# Changing an antibody Fv against an Enterococcus cation transporter

The target is an Enterococcus cation transporter, possibly just one domain of it.

Target sequence: MISKYNLYGMTCAVCATTIEKKIHELDGVYFAKVNLTTEVLKLEYDEGVLSNHTVITAIQDIGYDAEIRKKLR

Starting Fv: VH: EVQLVESGGGLVKPGGSLRLSCAASGFTISSSLMSWVRQTPEKRLEWVATIWPKTGKAYFPDSVQGRFTISRDNAKNSLYLQMNSLRAEDTAVYYCARLELIGVVLAMASWGQGTTVTVSS VL: DIVMTQTPLSLSVTPGQPASISCKSSQSLLNSNGESFLNWYLQKPGQSPQLLIYLGSNRFSGVPDRFSGSGSGTDFTLKISRVEAEDVGVYYCLQTMGPLLTFGGGTKVEIK

Structure prediction before any mutation:
Amino acid sequence: MISKYNLYGMTCAVCATTIEKKIHELDGVYFAKVNLTTEVLKLEYDEGVLSNHTVITAIQDIGYDAEIRKKLR
Amino acid sequence: EVQLVESGGGLVKPGGSLRLSCAASGFTISSSLMSWVRQTPEKRLEWVATIWPKTGKAYFPDSVQGRFTISRDNAKNSLYLQMNSLRAEDTAVYYCARLELIGVVLAMASWGQGTTVTVSS
Amino acid sequence: DIVMTQTPLSLSVTPGQPASISCKSSQSLLNSNGESFLNWYLQKPGQSPQLLIYLGSNRFSGVPDRFSGSGSGTDFTLKISRVEAEDVGVYYCLQTMGPLLTFGGGTKVEIK
Repeated sequence: MISKYNLYGMTCAVCATTIEKKIHELDGVYFAKVNLTTEVLKLEYDEGVLSNHTVITAIQDIGYDAEIRKKLR
Repeated sequence: EVQLVESGGGLVKPGGSLRLSCAASGFTISSSLMSWVRQTPEKRLEWVATIWPKTGKAYFPDSVQGRFTISRDNAKNSLYLQMNSLRAEDTAVYYCARLELIGVVLAMASWGQGTTVTVSS
Repeated sequence: DIVMTQTPLSLSVTPGQPASISCKSSQSLLNSNGESFLNWYLQKPGQSPQLLIYLGSNRFSGVPDRFSGSGSGTDFTLKISRVEAEDVGVYYCLQTMGPLLTFGGGTKVEIK
């Protein structure tokens, strides 16, 4: 499953790495990358293991915010 | 240092059962994506099980689905493969492997030495 | 299931000459970042498999630069620019898309 998330509250390059590390701690993540310029998280994951709610909650837990983008690929 | 040591292989008759163990050191099983991979006498590699660490969700190929189960004992830092209803085609060297984060992806970068299972009359 | 087809089945190479191994998948392995969920492994005689290449073309730590991976989507190649005696063994590709993992059938490389 492929999903993209708009990220909010990013102020520096360390923010991207921090979010990526947090997301990779979740079960079901195969690939996760934050584009700092567009402020978008690209996520490839097992939808039988990981929900969009869990992803958003994990990002909020470390002080950022996120919302899923429509038109998933 | 990361190490994985498999044990529990042996000779077993068709229809029998066997439990393989994988003792881990240098990392925590309870936080790692773990897999079992077998190598047949013809030197083919076949993936046979994966378990996610936090949810415990497990996956198997059709060839072993319903016959094999994968589990962990976090106190012993060990991974297990329970193999039931064994068949001749299950004869192989069984490896445990850890999927590790390399850049932005998980890959099997740590493997044990293997334990041999022979299913024969 | 994604089927991985590896060719050739075996390869006999004069030391110092190049070698090329092909791996083809039954469906695209492209990720959302333009890389492919495709790894290469070497199993030397008497040893466990070792990771050489991940995401199609990235060398794992400690892998000599004579090893290179190329290709995208469904067609992949592992090249050894100059084969050495320590490169003998069986090479496998592995697709890592989703929960079901599939190895190629293997390519035995030996020195002639």

The site spans helix residues H24 and E25, the L26–V29 loop, a strand surface (I2, K4, Y30–K33, K42, E44), and loop residues D46 and V49. Numbering is sequential along each chain. Binder residues carry VH or VL, and the rest are the target's.

Every structure and outcome here is computed, with nothing measured. The starting Fv is the current lead until a mutant beats it.

## VH T55V + VH Y59L

In CDR-H2, VH T55 hydrogen-bonds to D27, while VH Y59 bonds to D46 and touches V49. Taken together, these changes appear to strongly disfavor predicted binding. No reliable pose emerges, possibly because both acids lose a hydroxyl partner.

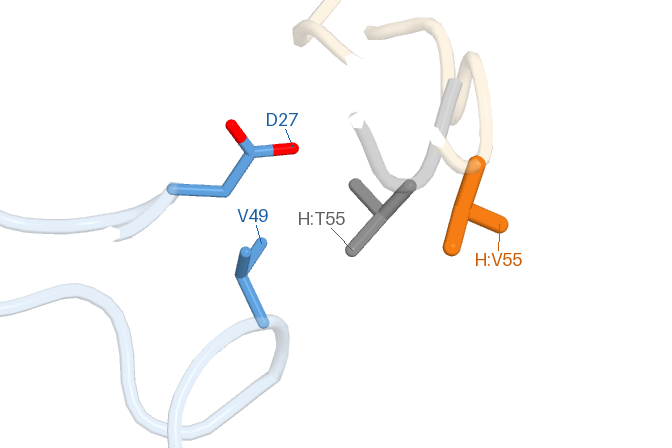
VH T55V laid onto the lead's pose near D27 and V49, with the old side chain gray, the new one orange and the target's residues blue. Dashes in these pictures mark polar contacts in a single prediction; the text counts only contacts that most of the models share.

## VH P53R + VH T55S + VL N31S

VH P53 and VH T55 both contact D27, and VL N31 in CDR-L1 grazes F31 and E44. With these changes, predicted engagement is severely impaired. The pose is uncertain. Serine keeps a hydroxyl, so losing proline's rigidity is one possible cause.

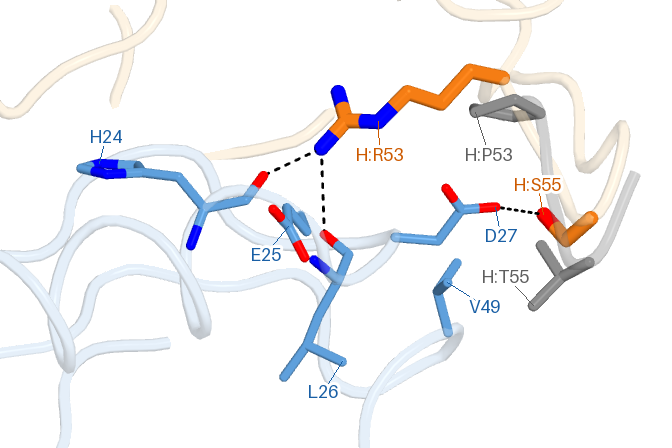
VH P53R + VH T55S beside H24–D27 and V49.

## VH P53L + VH L101D

VH P53 rests against D27, and VH L101 in CDR-H3 against H24. My expectation from the modelling is that this pair greatly weakens binding. The mutant cannot be placed reliably. It again loses the proline, and it puts a charge at a nonpolar contact, either of which could hurt.

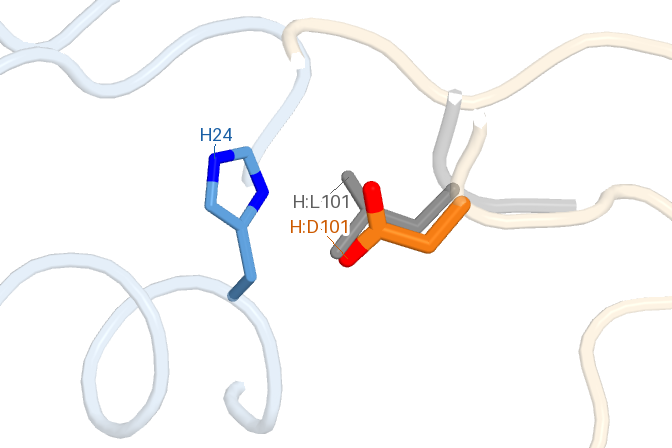
VH L101D laid onto the lead's pose near H24.

## VH V104L + VL G98I

VH V104 in CDR-H3 leans on F31, while VL G98 in CDR-L3 skims Y30. For this pair, predicted binding is down against the current lead. There is no dependable pose, though added bulk might crowd the aromatic patch.

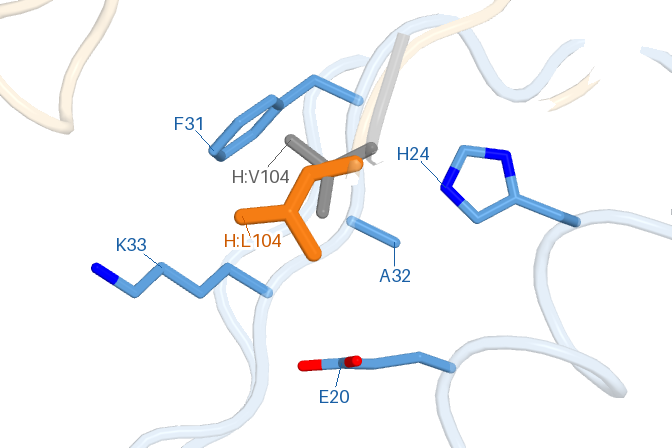
VH V104L with E20, H24 and F31–K33.

## VH W52Y + VL S32G

VH W52 covers D27, G28 and Y30. VL S32 touches I2 and hydrogen-bonds to E44 through both backbone and side chain. Once these changes are made, the modelled interaction is undermined and its geometry unclear. Tyrosine may cover the loop less fully, and glycine may loosen CDR-L1.

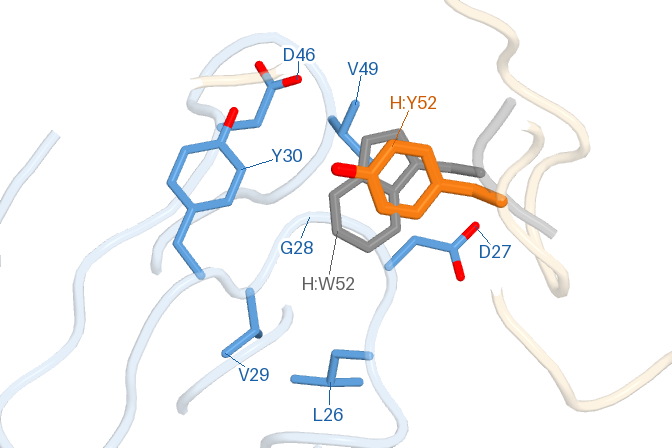
VH W52Y with L26–Y30, D46 and V49.

## VH W52Y + VH K57Y

The same tryptophan changes alongside VH K57, which lies against V49. This combination appears to heavily disfavor computed binding, and no convincing complex forms. Besides shrinking the ring, it removes a positive charge that may suit this acidic region.

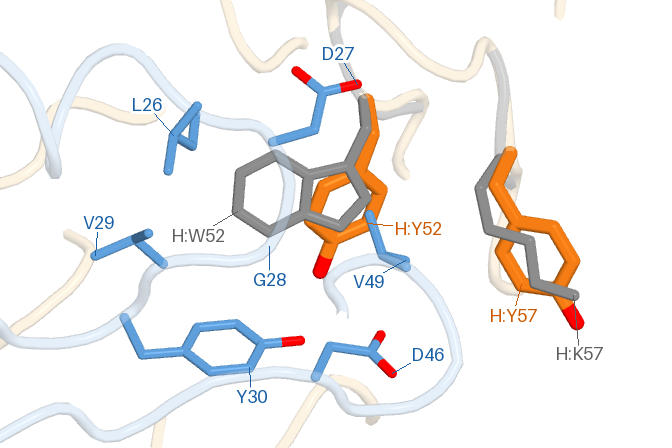
VH W52Y + VH K57Y laid onto the lead's pose near L26–Y30, D46 and V49.

## VH W52Y + VH L101N + VL S32W

These positions contact the D27 loop, H24 and the I2/E44 patch, respectively. If the binder takes on all three changes, its engagement is predicted to be impaired. With three contacts altered and no trustworthy pose, the cause stays open.

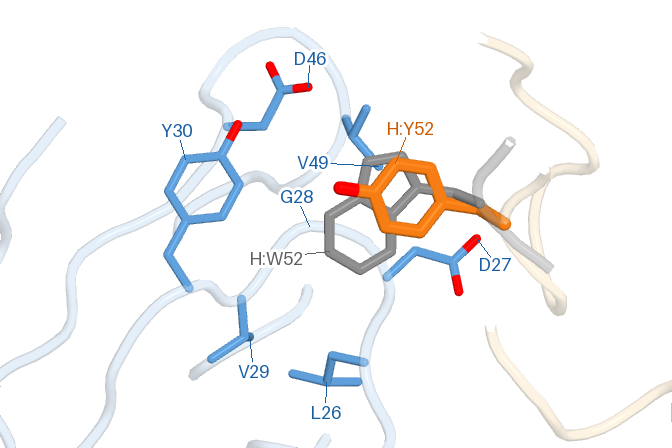
VH W52Y against L26–Y30, D46 and V49.

## VH K54N + VL N31Y

VH K54 hydrogen-bonds to the E25 backbone and, through its own backbone, to D27. VL N31 only brushes F31 and E44. Going by the predictions, my guess is that this pair weakens binding. The docking is unsettled, but shorter, neutral asparagine may fail to reach E25.

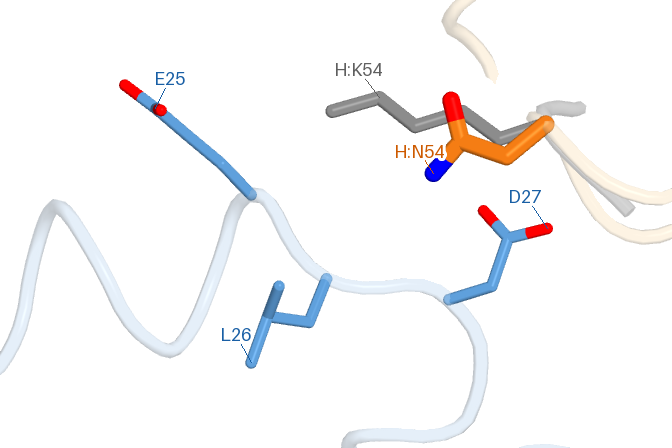
VH K54N laid onto the lead's pose near E25–D27.

## VH W52L + VH T55W

Both original residues meet D27, tryptophan by packing and threonine by hydrogen bonding. Here, predicted binding is far down on the current lead. No firm pose results. Plausibly, leucine cannot replace the broad ring, nor tryptophan the small hydroxyl-bearing side chain.

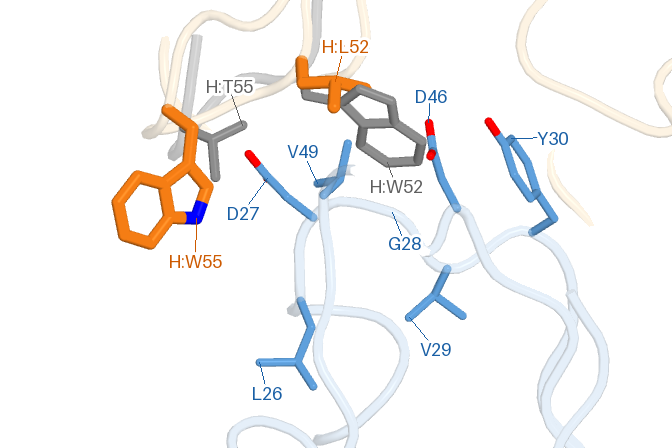
VH W52L + VH T55W laid onto the lead's pose near L26–Y30, D46 and V49.

## VL S32W + VL P99V

VL S32 bonds to E44, and VL P99 in CDR-L3 lightly touches Y30 and D46. With both replaced, the computed interaction is badly undermined. The arrangement is unresolved, but tryptophan may be too large here, and CDR-L3 may need its proline.

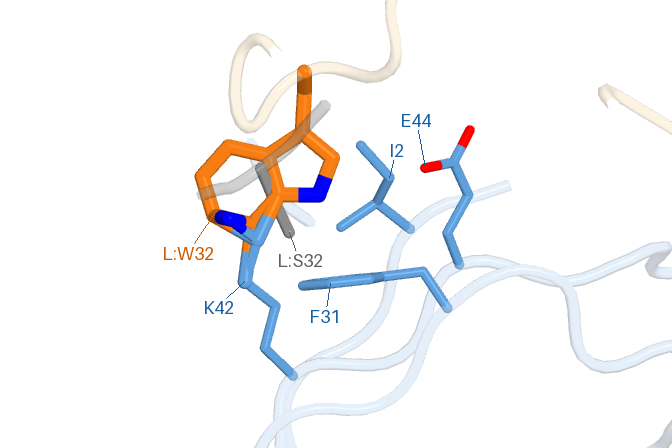
VL S32W with I2, F31, K42 and E44.

## VH W52Y + VL N31S

This pairs the tryptophan over the D27 loop with a marginal contact at F31 and E44. Together, the changes appear to sharply disfavor predicted binding, leaving no credible pose. Every mutant with VH W52Y so far has lost, which casts suspicion on it without isolating it.

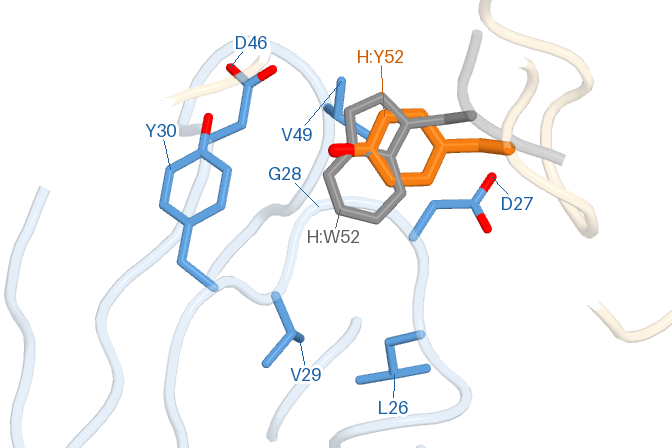
VH W52Y near L26–Y30, D46 and V49.

## VL S32P + VL G98L

VL S32 hydrogen-bonds to E44, and VL G98 just reaches Y30. If the binder takes on this pair, its modelled engagement is impaired. The placement is doubtful. Proline lacks a backbone NH to offer E44, and leucine may crowd CDR-L3.

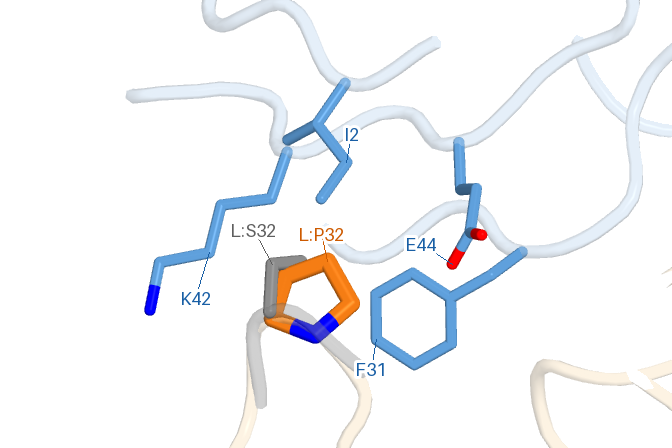
VL S32P with I2, F31, K42 and E44.

## VH L106Y + VL S32V + VL N33D

VH L106 in CDR-H3 grazes V29 and Y30, VL S32 meets I2 and E44, and VL N33 sits against F31. My reading is that this trio greatly strengthens predicted binding. All three changes carry forward into the current lead.

VH Y106 hydrogen-bonds to the H24 backbone. VL V32 gives up the hydroxyl bond to E44 but keeps the backbone one, and nestles against I2, F31, K42 and E44. VL D33 still touches F31 and adds salt bridges to K33 and K42.

Valine probably suits the nonpolar patch, while aspartate complements the lysines and tyrosine supplies a donor that leucine's side chain lacks. Their individual shares cannot be separated.

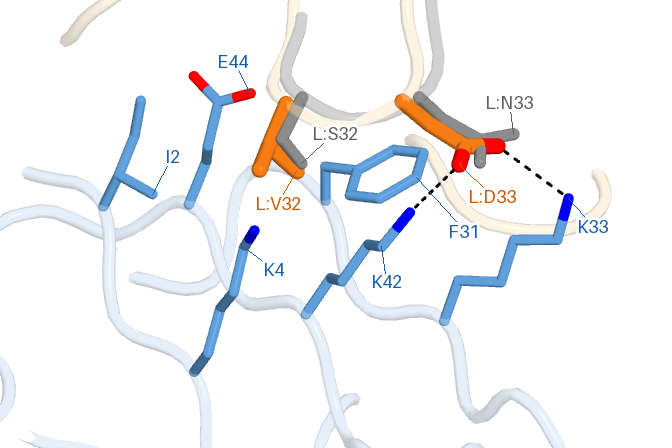
VL S32V + VL N33D with I2, K4, F31, K33, K42 and E44.

## VH W52N + VL V32H

In the current lead, VH W52 spans D27 through Y30, and VL V32 sits among I2, F31, K42 and E44. With this pair, predicted binding is steeply down. No clear pose remains, perhaps because two well-packed hydrophobic side chains become polar.

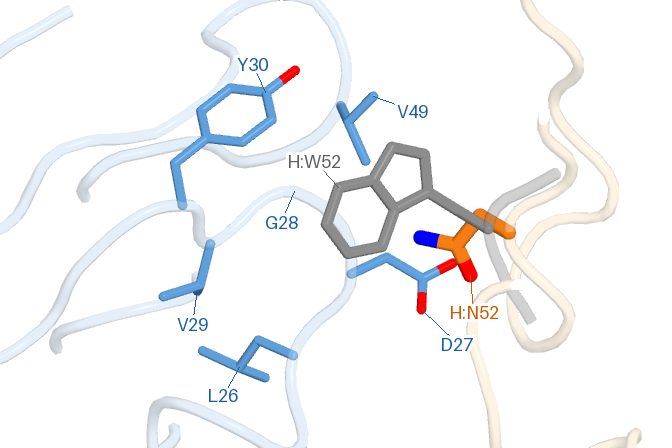
VH W52N laid onto the lead's pose near L26–Y30 and V49.

## VL M97P + VL L101Y

Neither VL M97 nor VL L101, both in CDR-L3, touches the target consistently. Once these changes are made, the predicted interaction is strengthened, and both are kept.

VL P97 now lies against Y30, while VL F37 loses its contact with that ring. VL Y101 still makes no lasting target contact. Proline often stacks well on aromatics and may stiffen the loop, but this exchange of contacts does not fully explain the gain.

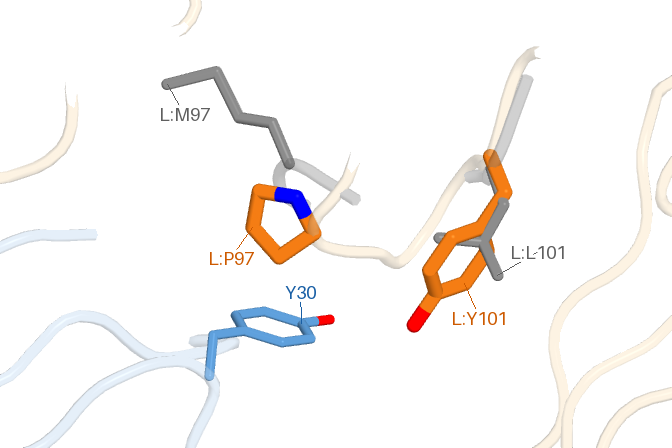
VL M97P + VL L101Y with Y30.

## What this target wants

The best design is that last mutant, carrying VH L106Y + VL S32V + VL N33D + VL M97P + VL L101Y. It is predicted to bind far better than the start, with a moderately confident interface.

Final Fv: VH: EVQLVESGGGLVKPGGSLRLSCAASGFTISSSLMSWVRQTPEKRLEWVATIWPKTGKAYFPDSVQGRFTISRDNAKNSLYLQMNSLRAEDTAVYYCARLELIGVVYAMASWGQGTTVTVSS VL: DIVMTQTPLSLSVTPGQPASISCKSSQSLLNVDGESFLNWYLQKPGQSPQLLIYLGSNRFSGVPDRFSGSGSGTDFTLKISRVEAEDVGVYYCLQTPGPLYTFGGGTKVEIK

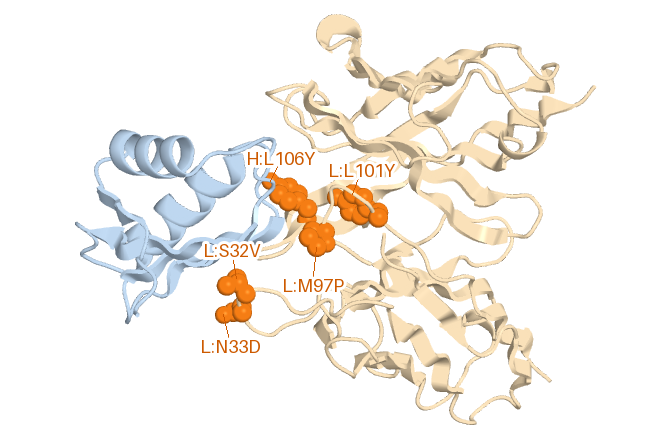
The final complex, with the target pale blue, the binder pale orange and side chains that differ from the start as orange spheres.

At the acidic loop, the predictions favor leaving CDR-H2 intact: the broad VH W52 ring over D27–Y30, rigid VH P53, and hydrogen bonds from VH K54, VH T55 and VH Y59 to E25, D27 and D46. VH K57 covers V49.

In CDR-H3, they favor nonpolar VH L101 against H24, VH V104 and VH V105 against F31, and VH Y106 bonding to the H24 backbone. The backbone of VH V104 also bonds to H24 and A32.

On the strands, they favor compact, hydrophobic VL V32 with its backbone bond to E44, acidic VL D33 facing K33 and K42, aromatic VL F37 against F31, and VL P97 against Y30.

They argue against changing those CDR-H2 residues, making VH L101 polar, enlarging VL G98, or putting glycine, proline, histidine or tryptophan at VL position 32. Every mutant combines changes, so each single-position preference remains an inference.